A histidine sits on a helix in the middle of this site, within reach of two binder helices. It belongs to the target, an ABM domain-containing protein from Gammaproteobacteria, and its partner is a 93-residue minibinder.

Target sequence: MNPQIVIALYKPHEGKDADLRALIDQHIPTLRKLELITDRPALLARSRNGTYVEIFEWRESGRAHEHPEVARIWEAMEQVADLPSLDSLEEASRAFPHFQPVR

Starting binder: SSDFRASEADQERIRALLEEIRALKRRGLEDPAIRRRIDEIKAEIEQIVRGDPDAAELIRAFLRGAERIKSSQEYARLVDDFLAFMESWLEDQ

The predicted pose of the binder on its target:
Amino acid sequence: MNPQIVIALYKPHEGKDADLRALIDQHIPTLRKLELITDRPALLARSRNGTYVEIFEWRESGRAHEHPEVARIWEAMEQVADLPSLDSLEEASRAFPHFQPVR
Amino acid sequence: SSDFRASEADQERIRALLEEIRALKRRGLEDPAIRRRIDEIKAEIEQIVRGDPDAAELIRAFLRGAERIKSSQEYARLVDDFLAFMESWLEDQ
């Protein structure tokens, strides 16, 4: 199957930004260790409303949910964040959206 | 990655089933009946693609993953992952 780029959104619950950041910091290294993503560097940005936007490239879509280690990270993220769709962001309605770089 | 190639009729059937999944998503994934119908559609697609054992196995993994998911947000991500997989699979036909 062909690689695919995914845009993942994480909006922290009130007071949970630091907890969410710790989980985001684990996320890409775990996916890379498990060989689920390609060598393409991931991007992490932040929207005006504080939602994190993580962009990365699956080696093959659909394999990540088979890994308990990935499931644990995603489940932990849901305890401290919403996982909204892209169209929840004001930036999604713009012709030339801009985000703040996080790293 | 297999020698299998779905017939044009099967490809058209799969496209129609994927469109049904997209319509069901727009109705709302918090409804258990919607989730059940989407999972039934995935199972029908699995049967159509059985000549491609890698694809069939991955679809079965999607169905197992759906059984573990409690939240509608995580289920929506799994459905989008499934749609992306099937769209790529069809493109390779």
């Amino acid at each position: 199957m062909n690689p695919q780029i995914v845009i993942a959104l994480y909006k922290p619950h009130e007071g949970k930004d630091a907890d969410l950041r710790a989980l985001i910091d684990q996320h890409i290294p775990t996916l890379r260790k498990l060989e689920l993503i390609t060598d393409r560097p991931a991007l992490l940005a932040r929207s005006r409303n504080g939602t994190y936007v993580e962009i990365f490239e699956w080696r093959e879509s659909g394999r990540a949910h088979e890994h308990p280690e990935v499931a644990r990270i995603w489940e932990a993220m849901e305890q401290v964040a919403d996982l909204p769709s892209l169209d929840s962001l004001e930036e999604a309605s713009r012709a030339f959206p801009h985000f703040q770089p996080v790293r | 990655s297999s020698d299998f190639r779905a017939s044009e009729a099967d490809q058209e059937r799969i496209r129609a089933l994927l469109e049904e999944i997209r319509a069901l998503k727009r109705r709302g994934l918090e409804d258990p009946a919607i989730r059940r119908r989407i999972d039934e559609i995935k199972a029908e697609i699995e049967q159509i693609v059985r000549g491609d054992p890698d694809a069939a196995e991955l679809i079965r993994a999607f169905l197992r993953g759906a059984e573990r998911i409690k939240s509608s947000q995580e289920y929506a991500r799994l459905v989008d992952d499934f749609l992306a997989f099937m769209e790529s699979w069809l493109e390779d036909q």

All structures and binding effects here are computed, and only experiments could confirm them. Each candidate makes changes to the template, meaning the best binder so far. The first template is the starting design, which meets the target mainly through helices 3 and 4.

What happens with R64→L and R68→L on helix 3, plus D92→L on helix 4?

Prediction: The trio is expected to be very harmful. Binder R68 hydrogen-bonds to the backbone of the central histidine, target H65, while R64 and D92 only graze the target. Leucine's side chain cannot make that bond, a possible reason why no reliable binding pose emerges.

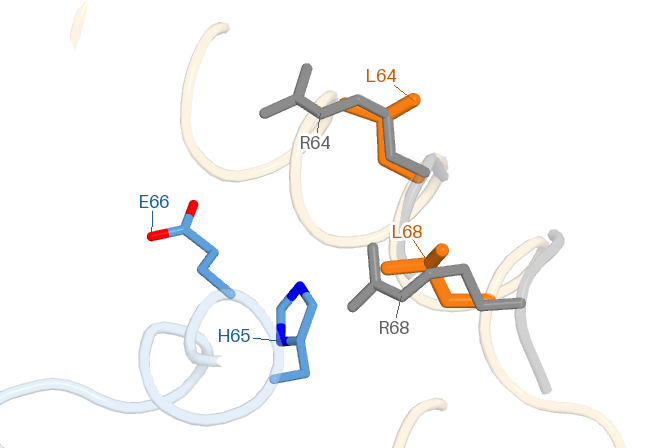
R68→L and R64→L near target H65 and E66, with old side chains gray, new ones orange and target residues blue. Only one of the repeated predictions is pictured each time, with dashes for its possible hydrogen bonds; the text follows the consensus of the predictions, so the two can differ.

How about L58→E and F62→L on helix 3, with L78→W on helix 4?

Prediction: These too come out as very harmful. In the template, binder L58 rests against target R63, F62 against target G62 and H65, and L78 against that same histidine. Three nonpolar contacts change at once, and the binder cannot be placed with confidence.

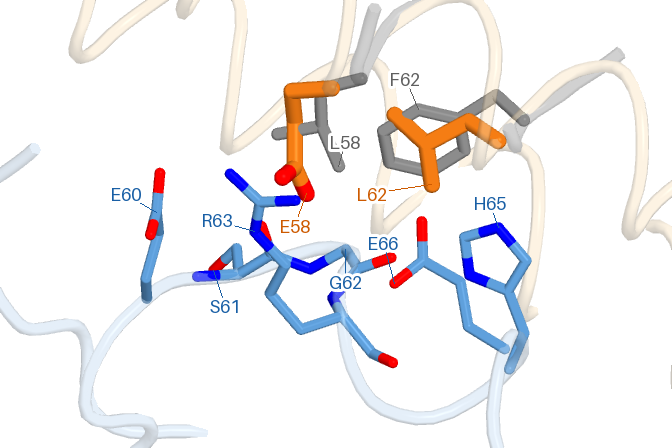
L58→E and F62→L beside target G62, R63 and H65.

What does L58→E do alone?

Prediction: It is very harmful to modelled binding. Glutamate might seem a natural partner for target R63, yet no dependable pose results. In this template, leucine's nonpolar contact may matter more than a possible charge pair.

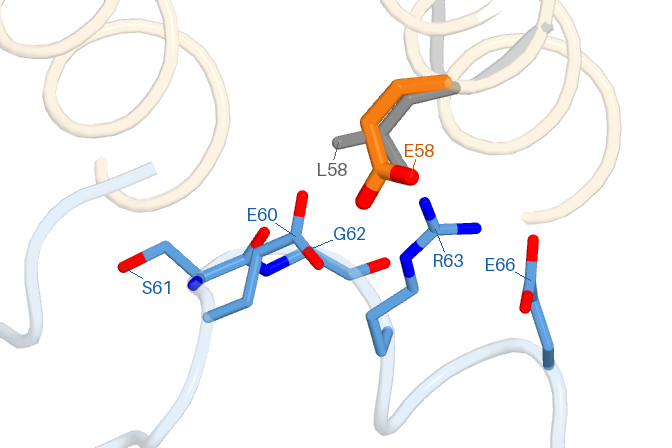
L58→E near target E60, S61, G62 and R63.

What if A61→R on helix 3 joins Q73→N and A84→S on helix 4?

Prediction: A large harmful effect is computed. Binder A61 lies against target E66, Q73 bonds to the backbone of target L83, and the backbone of A84 bonds to target Q4. Arginine may crowd its spot, or asparagine may fall short, but the pose is too uncertain to tell.

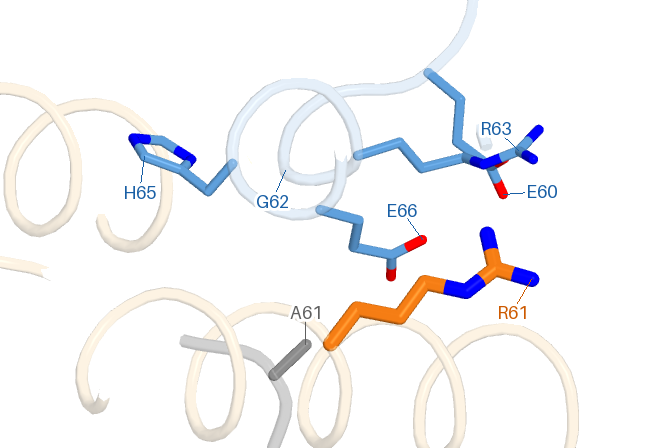
A61→R among target G62, R63, H65 and E66.

How does R77→N, on helix 4, fare?

Prediction: This single change is predicted to be very harmful. Binder R77 hydrogen-bonds to the backbone of target L9 and leans on target L83. Asparagine is probably too short for those jobs, and no convincing complex forms.

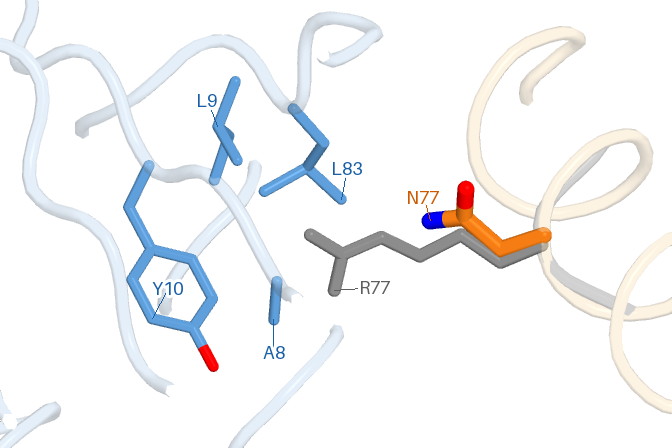
R77→N facing target L9, Y10 and L83.

And R77→K, together with A61→H and R68→T?

Prediction: The set is expected to be very harmful. Lysine keeps the charge but lacks the branched tip with which arginine can bond to target L9, while threonine has less reach toward target H65. With no trustworthy pose, the blame cannot be divided.

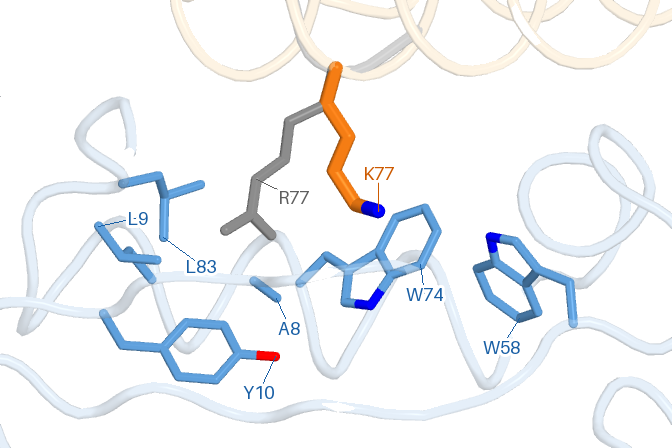
R77→K near target L9, W58, W74 and L83.

What follows from Q73→M?

Prediction: The change is predicted to be helpful. Methionine gives up the bond to target L83's backbone but nestles against target E78 and L83. Elsewhere, binder D81 trades a bond to target G62's backbone for bonds to target W58 and H65, so the gain may reflect a wider resettling. This candidate becomes the template.

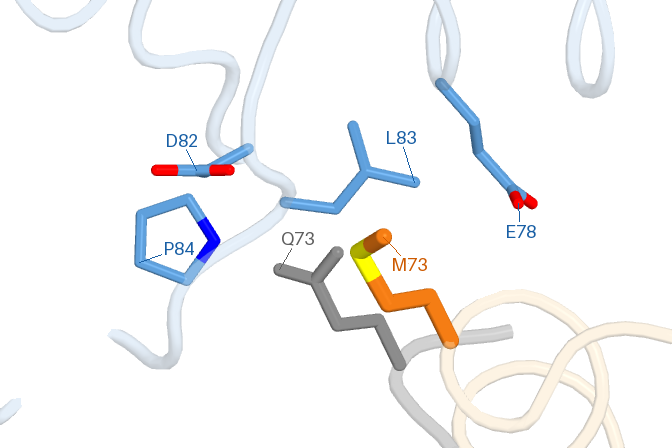
Q73→M beside target E78, D82 and L83.

What about E8→R on helix 1 and D39→N on helix 2, with M73→Q?

Prediction: Together they register as very harmful. Neither binder E8 nor D39 has a lasting target contact, and the third change removes the methionine lying against target E78 and L83. The pose becomes unreliable, though the contacts do not explain so large a drop.

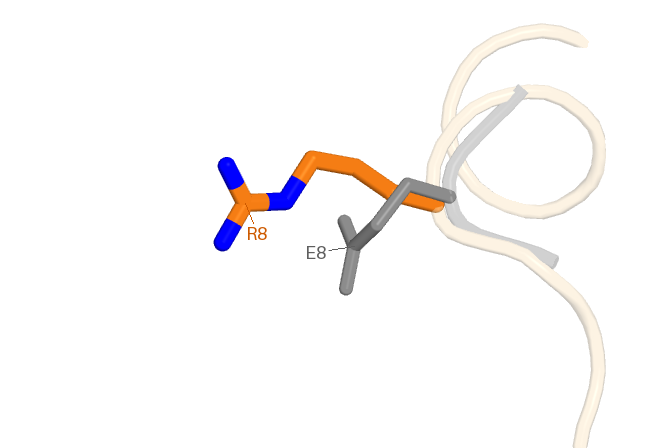
E8→R, with no target residue near enough to draw.

How do L58→E, M73→Q and, on helix 4, E74→L work together?

Prediction: The combination is predicted to be very helpful. Binder E74 sits near target E75 and E78, all negatively charged, whereas leucine fits against target W74, E78 and L83 without that repulsion. Binder Q73 bonds to target E78 and the L83 backbone. Position 58 leaves target M1 and, as glutamate, bonds to the backbone of target S61 and G62, despite target E60 nearby.

This is the new template. It differs from the candidate carrying only L58→E by just E74→L, so that leucine makes the difference between them, probably by replacing repulsion with packing.

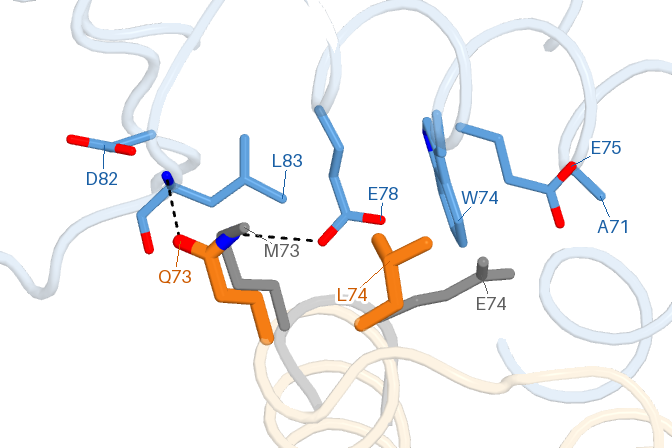
E74→L and M73→Q near target W74, E75, E78 and L83.

What comes of E58→I, Q73→W and L78→F?

Prediction: The computed effect is very harmful. Isoleucine touches target G62 and R63, tryptophan covers target D82 to P84, and phenylalanine meets target H65 and W74. The hydrogen bonds of binder E58 and Q73 vanish, however, and the new packing apparently cannot compensate.

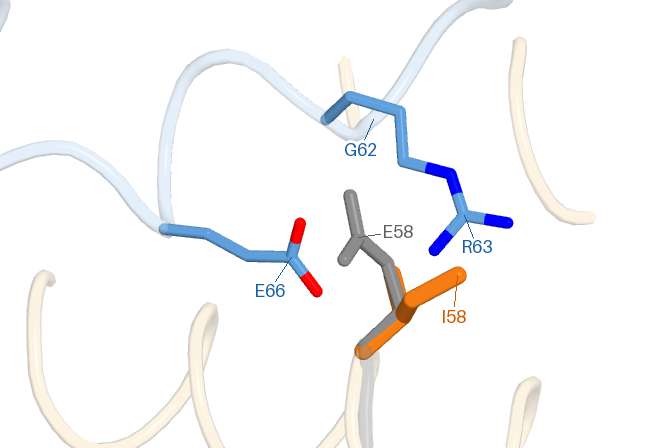
E58→I beside target G62, R63 and E66.

What does A61→M do by itself?

Prediction: It is expected to be harmful. Binder A61 already fits against target G62, R63 and E66. Methionine adds target H65, but binder E58 loses its bond to target S61, and binder R64 its packing against target E66. The extra bulk probably nudges the helix aside.

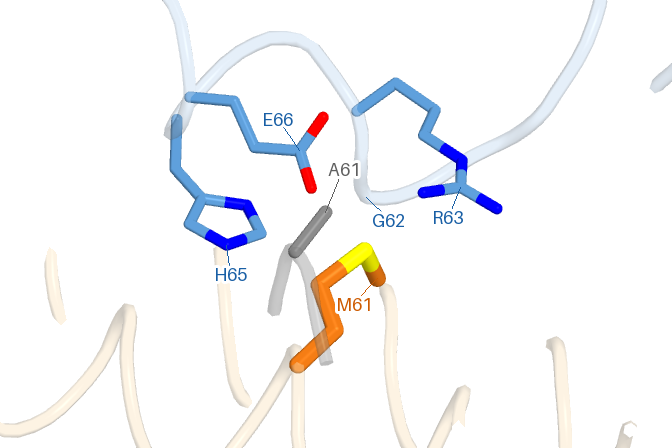
A61→M among target G62, R63, H65 and E66.

And A61→P, with S71→A in the loop and D92→L?

Prediction: These are modelled as very harmful. Proline keeps only the contact with target R63, alanine cannot retain serine's bond to target E78, and position 92 stays peripheral. Binder E58 also loses both bonds to the target backbone, perhaps because proline distorts helix 3.

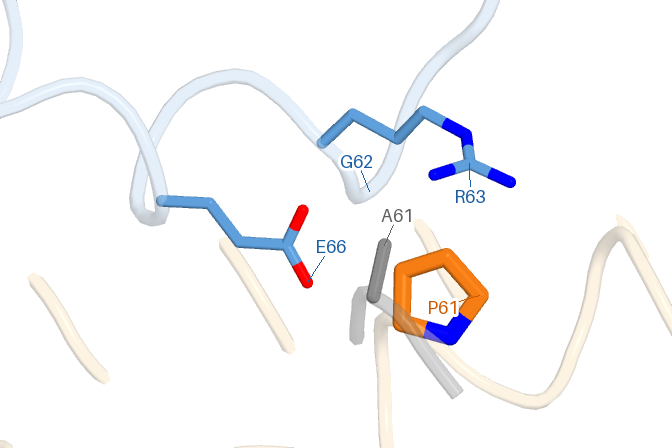
A61→P near target G62, R63 and E66.

Where do F62→H, R77→S and, on helix 4, S88→N lead?

Prediction: A very harmful result is expected. Binder F62 touches target S61, G62 and H65, but histidine retains only G62. Serine loses arginine's hold on target L9 and L83, while asparagine preserves the bond to target N2's backbone. The first two changes are the likelier causes.

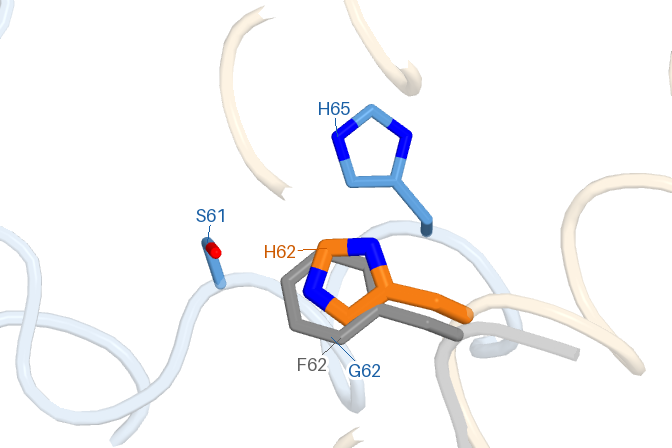
F62→H facing target S61, G62 and H65.

What about F62→Q on its own?

Prediction: It is very harmful to predicted binding. Glutamine likewise touches only target G62, and binder E58 loses its bond to target S61. The broad nonpolar ring seems to seat this part of helix 3.

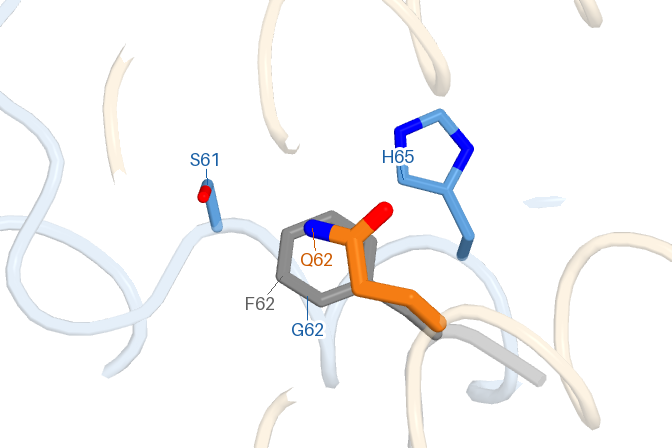
F62→Q beside target S61, G62 and H65.

How does helix 4 take L74→H, A84→M and F85→Q?

Prediction: The three are predicted to be harmful. Methionine gains packing against target Q4, and glutamine adds a bond to target N2's backbone. Histidine, though, keeps target W74 while losing E78 and L83, which may outweigh those additions.

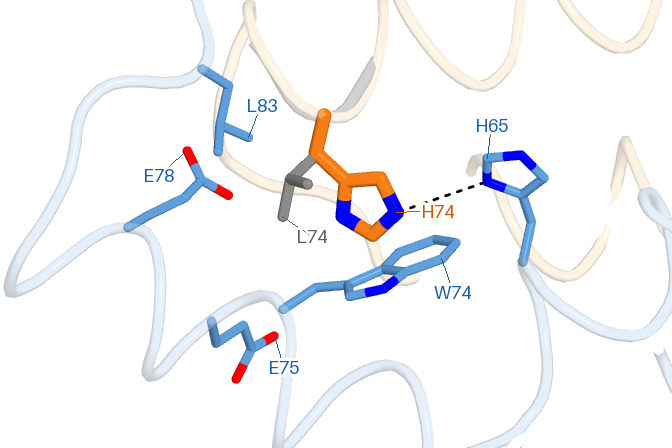
L74→H near target W74, E75, E78 and L83.

What difference does one extra carbon make in D81→E?

Prediction: The change is computed to be very harmful. Binder D81 hydrogen-bonds to target W58 and H65. Glutamate keeps W58 but swaps H65 for target S61, and binder E58 loses both bonds to the target backbone. Since the charge is unchanged, length is the likely issue.

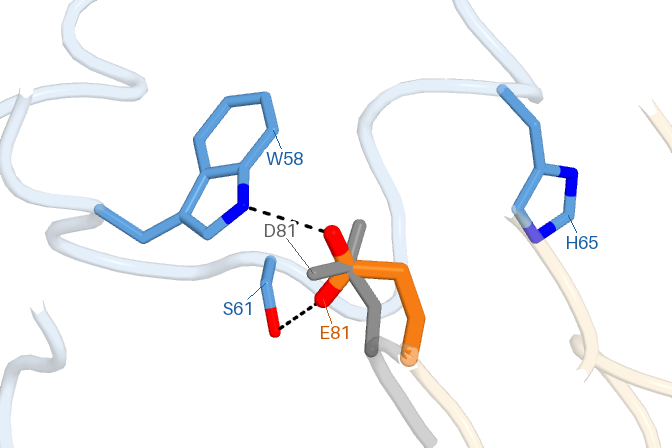
D81→E among target W58, S61 and H65.

The best design overall comes from the candidate combining L58→E, M73→Q and E74→L. It differs from the start only by L58→E and E74→L, and is predicted to bind far better, with a confidently modelled interface.

Final binder: SSDFRASEADQERIRALLEEIRALKRRGLEDPAIRRRIDEIKAEIEQIVRGDPDAAEEIRAFLRGAERIKSSQLYARLVDDFLAFMESWLEDQ

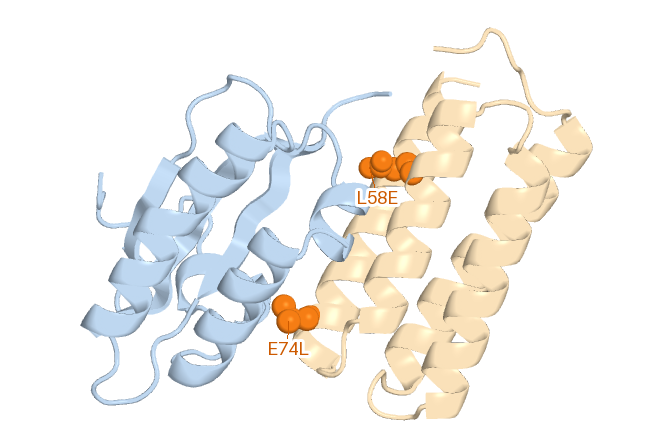
The final complex, with the target pale blue, the binder pale orange and the side chains from L58→E and E74→L as orange spheres.

The predictions favor a binder with leucine at 74, against target W74, E78 and L83, rather than an acid beside the target's glutamates. Around target H65, they favor phenylalanine at 62, a small alanine at 61 and a short aspartate at 81, with binder L78 retained alongside. Arginine at 77 reaches target L9's backbone, and binder S71 and Q73 bond to target E78, although methionine at 73 helps in the starting context. Glutamate at 58 bonds to the backbone of target S61 and G62, but appears in an improved design only together with binder L74. The predictions discourage bulk at 61, polar replacements at 62, a shorter side chain at 77 and a longer acid at 81.